# Nanobody swaps against a small ubiquitin-related modifier, round by round

The target is a small ubiquitin-related modifier from Euechinoidea.

Target sequence: MTTEHKEVKPSNEHVQLKVTGDDGSTISFKIRRRTKLAKLMDAYREKQGLRGQLRFRYDGQPVNEDDTPESLEMEDEDQLEAYQEQTGGRG

Starting nanobody, numbered sequentially along the chain: QVQLQESGGGLVQAGGSLRLSCATSTHTSSLYSLAWFRQAPGKEREFVAVLYVSVGYTDYANSVKNRFTISRDNAKNTVYLQMNSLKPEDTAVYYCAARLRPGYSVLSYRFYNWGQGTQVTVSS

The predicted pose of the binder on its target:
């Protein structure tokens, strides 16, 4: 048994992810581990009616268009944060 | 290019249920989103429900939330709208719509391929 090496779930397996907006609301998605997170981010932007000025973070790090749940080692019920590009306003 | 054909419309009494079907010419798994819209006489076409295919997320207009359910059957290349607790206000022509690519919003109508529509009439 190689517990230190490649206990990676199959790439076609789904993971349930939560996106929390800056208003505290949460939306859940069910996405295959190899699906680009761009698809999740685009769906969230469409639901919010925004022009794509939203940014996303996972574990404090920016989420890029080509990232996948697999590449970021996401697990079921993990959470992403969505926020406006100018969050915090003009200070 | 996706061709869409709705069926299942008809006359139903208030409080009743109806399920609309929409056959797509393309595998539903290859689509970005599937949606239902409706248009009552003298009114603009309005959003009813959307399904974002690869991310398993659905959303609904407030007026139909908890009464309508959008779903799909991959084996049949079909999208459904289950309509429960129907009200006379739900009377409209219902249109199936599909999109291959993201738009700026669910209301960006120019990016959808549209069906011909099916009439739903809810009587008192």
């Amino acid at each position: 048994m190689t517990t230190e090496h490649k206990e990676v779930k199959p790439s076609n397996e789904h993971v349930q992810l939560k996106v929390t907006g800056d208003d505290g609301s949460t939306i859940s998605f069910k996405i295959r581990r190899r699906t680009k997170l761009a698809k999740l981010m685009d769906a969230y932007r469409e639901k919010q009616g925004l022009r794509g000025q939203l940014r996303f973070r996972y574990d404090g790090q920016p989420v890029n268009e080509d990232d996948t749940p697999e590449s970021l080692e996401m697990e079921d019920e993990d959470q992403l944060e969505a926020y406006q590009e100018q969050t915090g306003g003009r200070g | 290019q996706v061709q869409l054909q709705e069926s299942g419309g008809g006359l139903v009494q208030a409080g009743g249920s109806l399920r609309l079907s929409c056959a797509t010419s393309t595998h539903t798994s290859s689509l970005y989103s599937l949606a239902w819209f409706r248009q009552a006489p003298g009114k603009e076409r309005e959003f009813v429900a959307v399904l974002y295919v690869s991310v398993g997320y659905t959303d609904y207009a407030n007026s139909v939330k908890n009464r309508f359910t959008i779903s799909r059957d991959n084996a049949k290349n079909t999208v459904y709208l289950q309509m429960n607790s129907l009200k006379p206000e739900d009377t409209a022509v219902y249109y199936c719509a599909a999109r291959l690519r993201p738009g700026y919003s669910v209301l960006s109508y120019r990016f959808y391929n549209w069906g011909q529509g099916t009439q739903v009439t809810v009587s008192s």

Both the structures and the changes in binding described here come from a computational model judging predicted interfaces, not from measurements.

## Round 1: Ser105→Thr

This swap is in CDR3 of the nanobody, and it is predicted to be harmful. The starting design stays the best design so far. Ser105 only grazes the target's Glu46, and with Thr105 the model finds no placement it trusts. Threonine keeps the hydroxyl and adds just a methyl group, so the contacts don't explain the loss. A small clash is possible, but that is a guess.

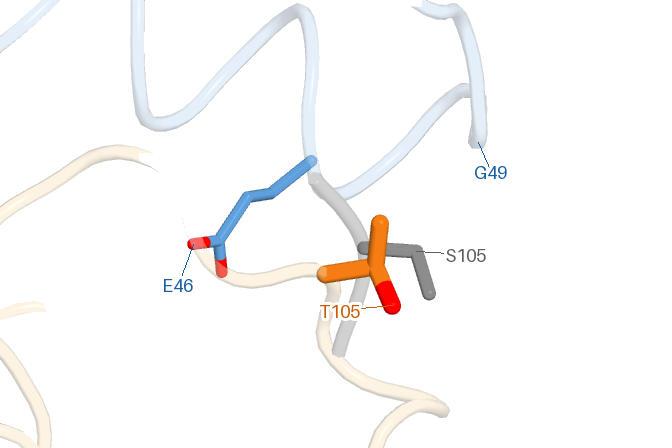
Ser105→Thr laid onto the earlier design's pose, with the old side chain gray, the new one orange, and the target's Glu46 and Gly49 blue. Only one of the repeated predictions is pictured each time, with dashes for its possible hydrogen bonds; the description keeps to bonds found in a majority of the models.

## Round 2: Tyr52→Trp and Ser54→Asp

Both swaps are in CDR2 and are made together. Predicted affinity increases, and the pair is carried forward. Tyr52 packs against the target's Ala43 and Glu46 and hydrogen-bonds to Glu46. Trp52 keeps that hydrogen bond and the Ala43 contact, but now packs on Lys47 instead of Glu46. Ser54 lies only lightly against a patch that includes Lys39, while Asp54 packs on Lys39 and forms a salt bridge with it. Nearby, the binder's Val55 loses its packing on Ile31. A negative charge facing a lysine probably helps, but this round can't divide the gain between the two swaps.

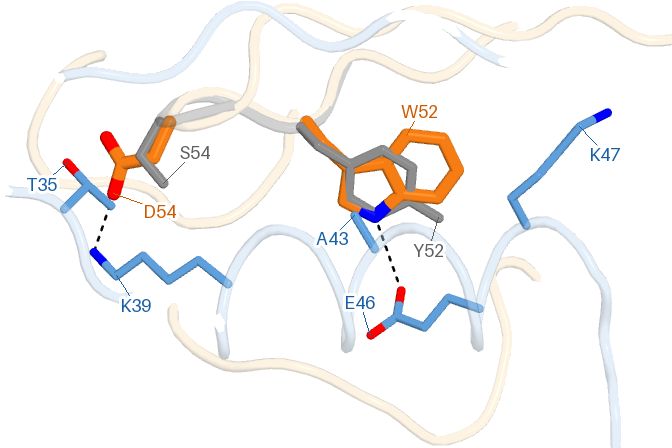
Tyr52→Trp and Ser54→Asp beside the target's Thr35, Lys39, Ala43, Glu46 and Lys47.

## Round 3: Gly103→Lys

The swap is in CDR3, and the modelled interaction gets much weaker, so Gly103 stays. Gly103 uses its backbone to hydrogen-bond to the target's Glu46. Once lysine is there, the model can't settle on a reliable arrangement. On charge alone, lysine near glutamate looks attractive. The likelier problem is size: glycine has no side chain, and a long one may not fit where the backbone sits so close to the target.

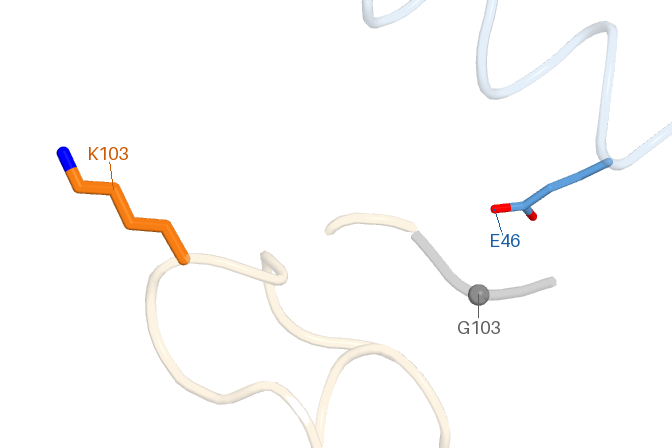
Gly103→Lys laid onto the earlier design's pose, near the target's Glu46.

## Round 4: Asp54→Arg

This round returns to CDR2 and reverses the charge at position 54. Predicted affinity is far lower, and the best design so far keeps Asp54. That aspartate packs on the target's Lys39 and pairs with it in a salt bridge, whereas Arg54 gets no dependable pose. The probable reason is repulsion, since arginine puts a positive charge next to a positively charged lysine.

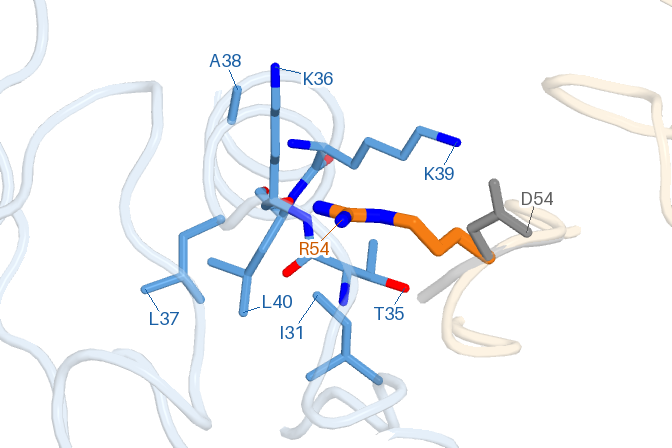
Asp54→Arg laid onto the earlier design's pose, among target residues Ile31, Thr35, Lys36, Leu37, Ala38, Lys39 and Leu40.

## Round 5: Tyr32→Arg

Here the swap is in CDR1, and it is predicted to be very harmful. It isn't kept. In the best design so far, Tyr32 both packs on the target's Glu46 and hydrogen-bonds to it. Arg32 could in principle pair with that glutamate, yet the model offers no convincing pose for it. It seems that a flexible, charged chain can't stand in for a flat aromatic ring here.

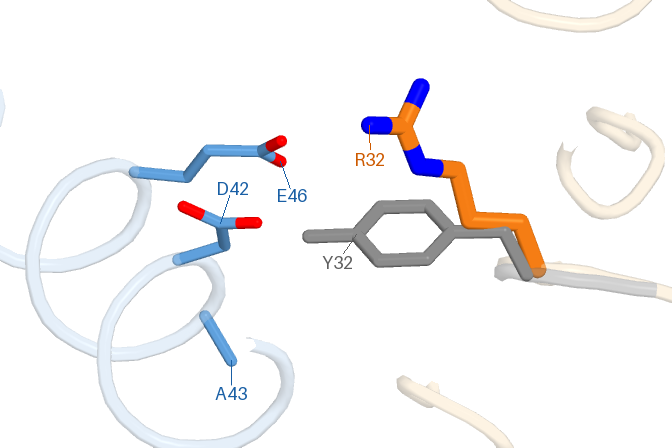
Tyr32→Arg laid onto the earlier design's pose, near the target's Asp42, Ala43 and Glu46.

## Round 6: Trp52→Phe

One CDR2 aromatic replaces another, and the modelled interaction gets weaker. Trp52 stays. It packs on the target's Ala43 and Lys47 and hydrogen-bonds to Glu46. Phe52 still packs on Ala43, and on Glu46 too, but the hydrogen bond and the Lys47 contact are gone. Phenylalanine's side chain has no hydrogen-bonding group and is smaller than tryptophan's, which plausibly accounts for the drop.

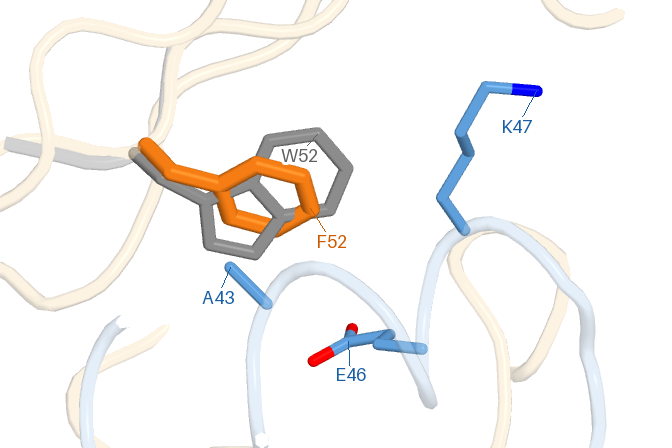
Trp52→Phe beside the target's Ala43, Glu46 and Lys47.

## Round 7: Gly103→Glu

Position 103 in CDR3 is changed again, this time to an acid. Predicted affinity decreases, though less severely than with lysine, and glycine remains. The backbone hydrogen bond from Gly103 to the target's Glu46 disappears, leaving Glu103 with only a glancing contact there. Two negative charges side by side may add to the trouble, on top of the bulk of a long side chain.

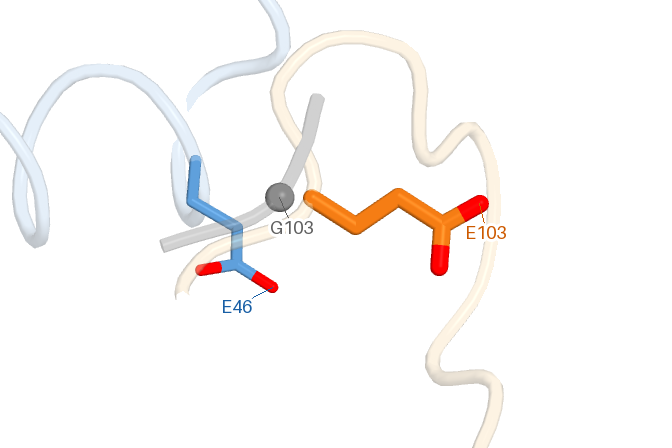
Gly103→Glu beside the target's Glu46.

## Round 8: Gly103→Arg

The same glycine now becomes arginine, and predicted affinity falls a long way. The swap is dropped. As with lysine, the backbone hydrogen bond to the target's Glu46 gives way to a side chain the model can't place with confidence. Opposite charge doesn't rescue it, which fits the idea that this spot has little room for a long side chain.

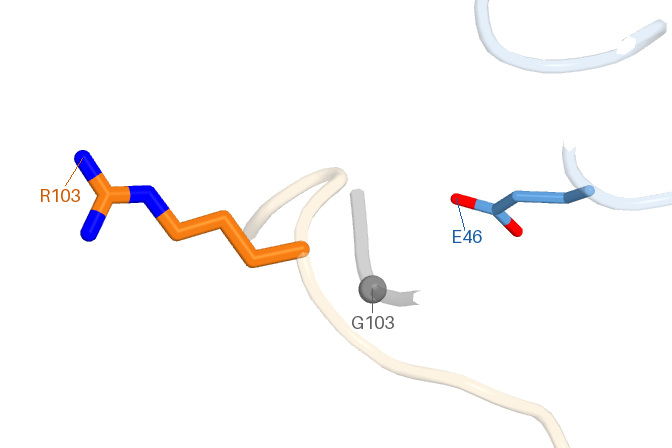
Gly103→Arg laid onto the earlier design's pose, near the target's Glu46.

## Round 9: Tyr32→Phe

This CDR1 swap removes a single hydroxyl group. It is predicted to be helpful, and Phe32 joins the best design so far. Tyr32 packs on the target's Glu46 and hydrogen-bonds to it, while Phe32 packs on the neighboring Asp42 and Ala43. The binder's Asp59 also loses its packing on Lys47. Giving up a hydrogen bond looks like a cost, but a less polar ring may suit the surface around Ala43 better.

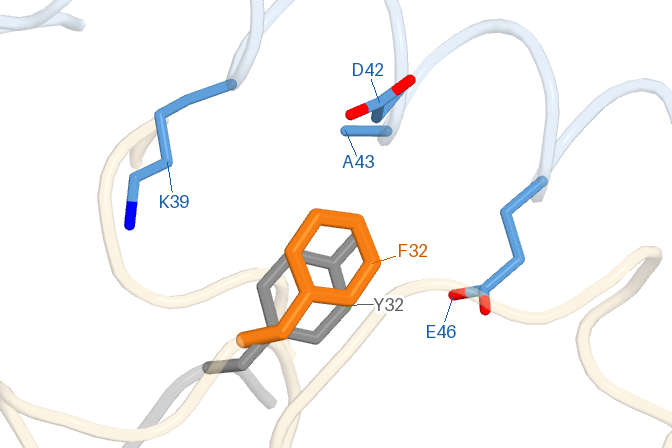
Tyr32→Phe beside the target's Lys39, Asp42, Ala43 and Glu46.

## Round 10: Tyr109→Glu

Tyr109 is in CDR3 and has no steady contact with the target. Even so, changing it to glutamate makes the modelled interaction much weaker, and the swap is rejected. The model no longer gives a trustworthy pose at this position. Contacts can't explain this. One possibility is that an aromatic residue supports the nanobody's own loop in a way a charged one doesn't.

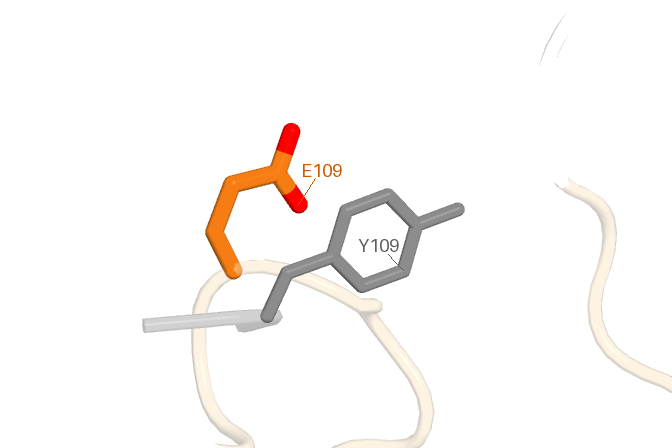
Tyr109→Glu laid onto the earlier design's pose, with no target residue close enough to be drawn.

## Round 11: Val55→Trp and Tyr57→Met

These CDR2 swaps come as a pair, and together they are predicted to be very harmful. Neither is kept. Val55 packs on the target's Phe29, Lys39 and Leu40, and its backbone hydrogen-bonds with the backbone of Lys30. Tyr57 packs on Ile27, Phe29 and Lys47. Neither replacement is placed reliably. Tryptophan may simply be too big for valine's site, but this round alone can't say which swap does the damage.

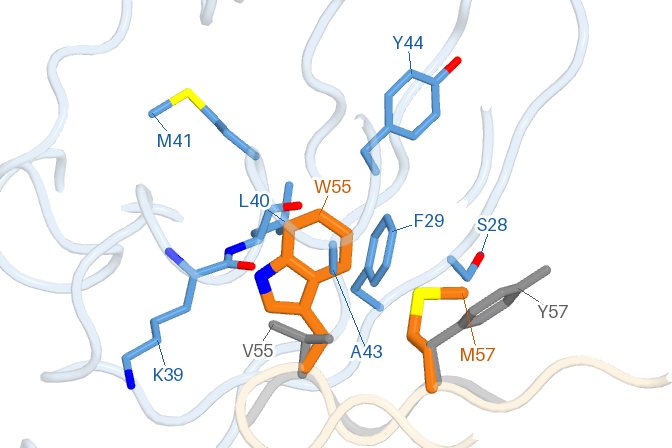
Val55→Trp and Tyr57→Met laid onto the earlier design's pose, among target residues Ser28, Phe29, Lys39, Leu40, Met41, Ala43 and Tyr44.

## Round 12: Val55→Tyr

Now position 55 changes alone, and predicted affinity is far lower. Valine stays. Its packing on the target's Phe29, Lys39 and Leu40, and its backbone pairing with Lys30, are replaced by a tyrosine with no confident position. Here a large ring at 55 is enough to cause a big loss by itself, probably because it is too bulky for the space.

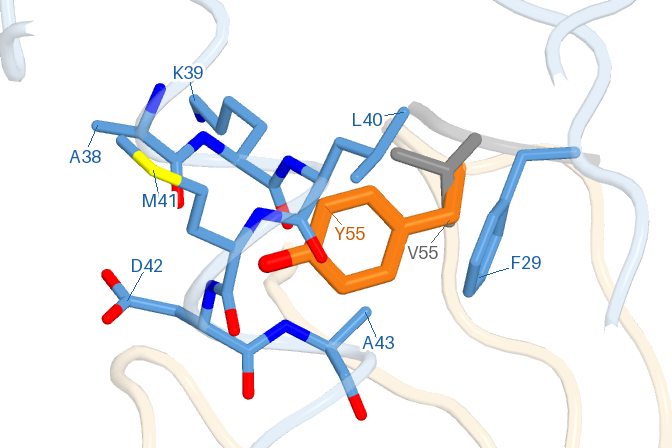
Val55→Tyr laid onto the earlier design's pose, among target residues Phe29, Ala38, Lys39, Leu40, Met41, Asp42 and Ala43.

## Round 13: Val55→His

Histidine at the same CDR2 position also weakens the modelled interaction greatly, so the best design so far is unchanged. The contacts at stake are the same, with the target's Phe29, Leu40 and Lys39 and the backbone of Lys30, and again the new residue has no reliable pose. Histidine is smaller than tyrosine but more polar than valine, a likely poor match for Phe29 and Leu40.

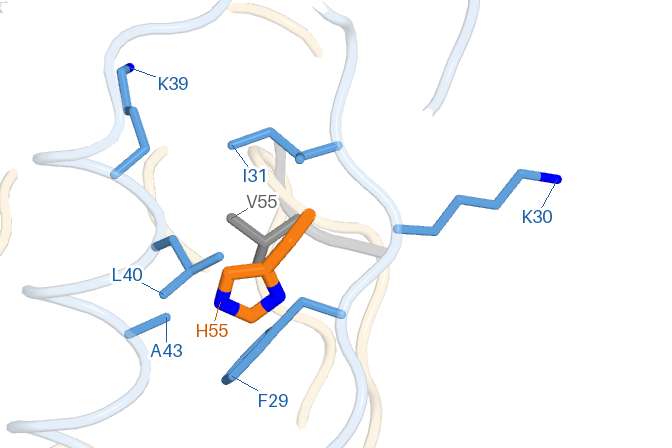
Val55→His laid onto the earlier design's pose, among target residues Phe29, Lys30, Ile31, Lys39, Leu40 and Ala43.

## Round 14: Gly56→Asn

Next door in CDR2, glycine becomes asparagine. Predicted affinity increases, and Asn56 is carried forward. Gly56 merely skims the target's Lys30, while the side chain of Asn56 hydrogen-bonds to that residue's backbone. The backbone of a strand offers polar groups, and a short amide side chain is well equipped to meet them, which probably explains the gain.

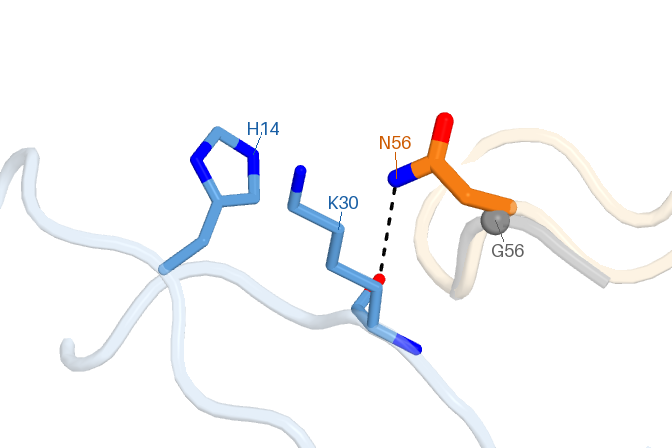
Gly56→Asn beside the target's His14 and Lys30.

## Round 15: Trp52→Asn

Asparagine is tried at position 52 too, where it is predicted to be very harmful. Trp52 stays. It packs on the target's Ala43, Glu46 and Lys47 and hydrogen-bonds to Glu46, but Asn52 keeps only the packing on Ala43. A small polar side chain can't cover the area that tryptophan does, and that is the likely cause.

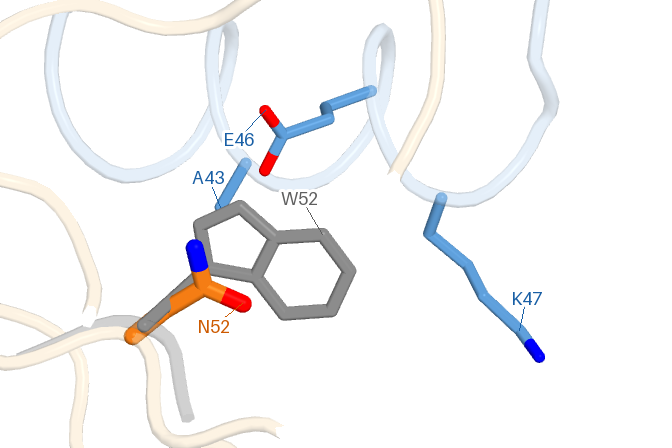
Trp52→Asn beside the target's Ala43, Glu46 and Lys47.

## Round 16: Phe32→Leu

In CDR1, one hydrophobic residue replaces another, and predicted affinity drops sharply. Phe32 is retained. It packs on the target's Asp42 and Glu46, while Leu32 has no pose the model stands behind. Since leucine is also greasy, hydrophobicity alone doesn't seem to be enough, and the flat aromatic ring appears to matter.

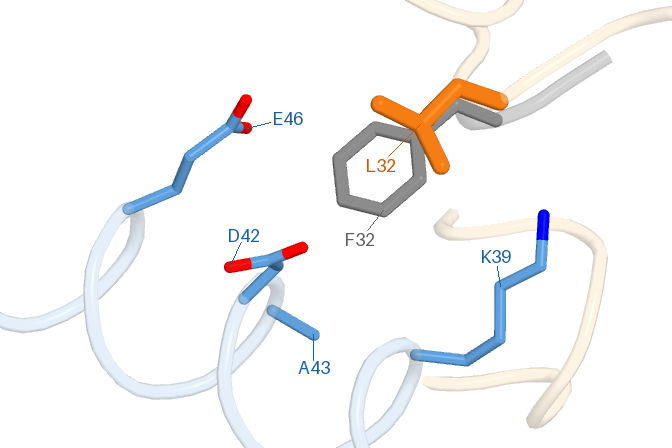
Phe32→Leu laid onto the earlier design's pose, near the target's Lys39, Asp42, Ala43 and Glu46.

## Round 17: Asp54→Tyr

This CDR2 swap gives up a charge for an aromatic ring. Predicted affinity is higher, and Tyr54 enters the best design so far. Asp54 packs on the target's Lys39 and forms a salt bridge with it. Tyr54 loses the salt bridge but still packs on Lys39 and reaches Thr35 as well. The broader contact of the ring, partly against lysine's long carbon chain, probably outweighs the lost charge pairing.

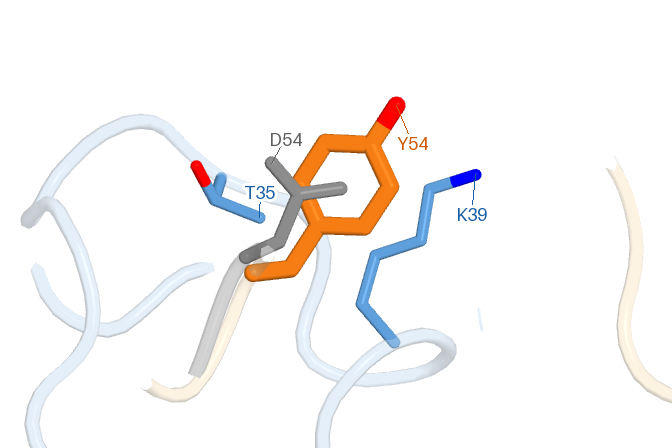
Asp54→Tyr beside the target's Thr35 and Lys39.

## Round 18: Phe32→Arg and Tyr54→Ser

One swap is in CDR1 and the other in CDR2. Together they make the modelled interaction much weaker, and both are dropped. Phe32 packs on the target's Asp42, Ala43 and Glu46, and Tyr54 on Thr35 and Lys39. Neither Arg32 nor Ser54 is placed with confidence. Both swaps remove an aromatic ring, a plausible cause. Arginine at 32 already fares badly in Round 5, but serine's share remains unknown.

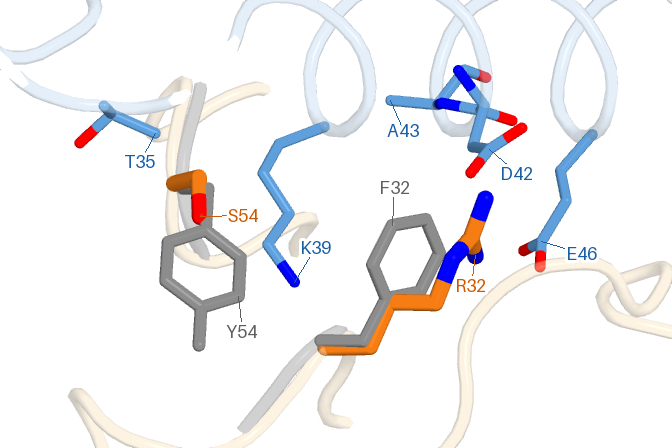
Phe32→Arg and Tyr54→Ser laid onto the earlier design's pose, near the target's Thr35, Lys39, Asp42, Ala43 and Glu46.

## Round 19: Tyr57→Lys

The swap is in CDR2, and predicted affinity is far lower, so Tyr57 stays. It packs on the target's Ile27, Phe29 and Lys47, and Lys57 finds no dependable pose in its place. Lysine brings a positive charge toward Lys47 and takes an aromatic ring away from Ile27 and Phe29, so a loss is unsurprising.

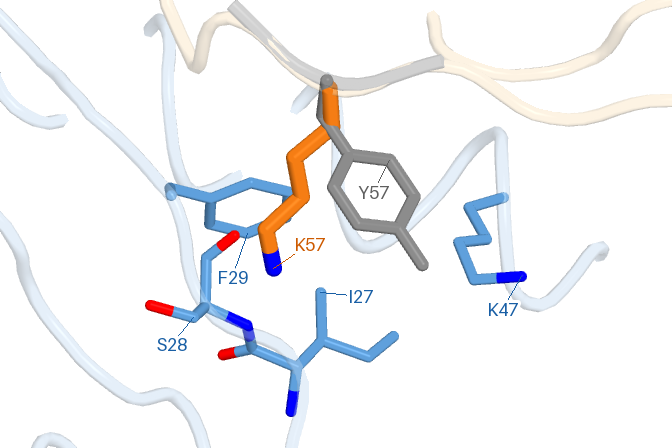
Tyr57→Lys laid onto the earlier design's pose, near the target's Ile27, Ser28, Phe29 and Lys47.

## The final design

The overall best is the design from Round 17, which carries Phe32, Trp52, Tyr54 and Asn56. Its predicted affinity is far higher than that of the starting nanobody, and the model is confident in its interface.

Final sequence: QVQLQESGGGLVQAGGSLRLSCATSTHTSSLFSLAWFRQAPGKEREFVAVLWVYVNYTDYANSVKNRFTISRDNAKNTVYLQMNSLKPEDTAVYYCAARLRPGYSVLSYRFYNWGQGTQVTVSS

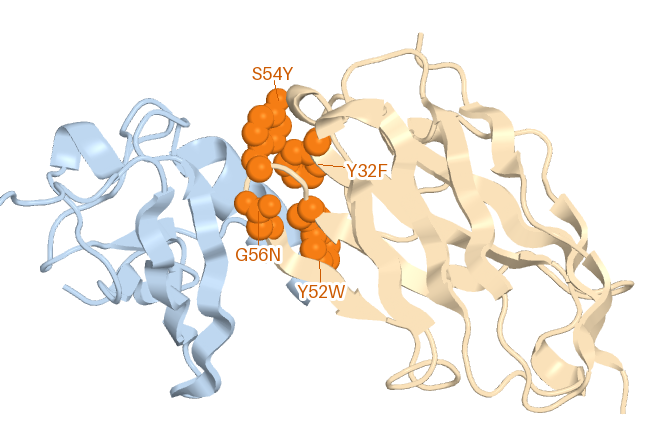
The whole final complex, with the target pale blue, the binder pale orange, and the side chains that differ from the start shown as orange spheres.

## What this target wants from a binder

The predictions favor aromatic side chains against the target's helix. At position 32, phenylalanine does better than tyrosine, while leucine falls far behind and arginine fails both alone and in a pair. At 52, tryptophan packs on Ala43, Glu46 and Lys47 and hydrogen-bonds to Glu46; phenylalanine is weaker and asparagine much weaker. Its advantage over the original tyrosine is less certain, because that swap arrives with another. At 54, tyrosine beats aspartate, and arginine is a poor choice beside Lys39.

Along the target's strand, the predictions favor a compact, hydrophobic valine at 55, since tyrosine and histidine both do badly there. Asparagine suits 56, where its side chain reaches the backbone of Lys30. Tyrosine suits 57, against Ile27 and Phe29. Lysine is harmful there, and methionine is untested by itself.

In CDR3, glycine at 103 is best left alone, as lysine, arginine and glutamate all weaken the modelled interaction. Ser105 and Tyr109 are also better kept, though their contacts don't show why. Asp59 and Arg99 form salt bridges with Lys47 and Glu46, and Pro102 packs on Asp42, but none of these is ever varied, so their importance is only presumed.

The main thing to avoid is adding positive charge at 32, 54, 57 or 103. Acidic Glu46 may seem to invite it, but in these predictions shape and fit appear to matter more than a simple match of charges.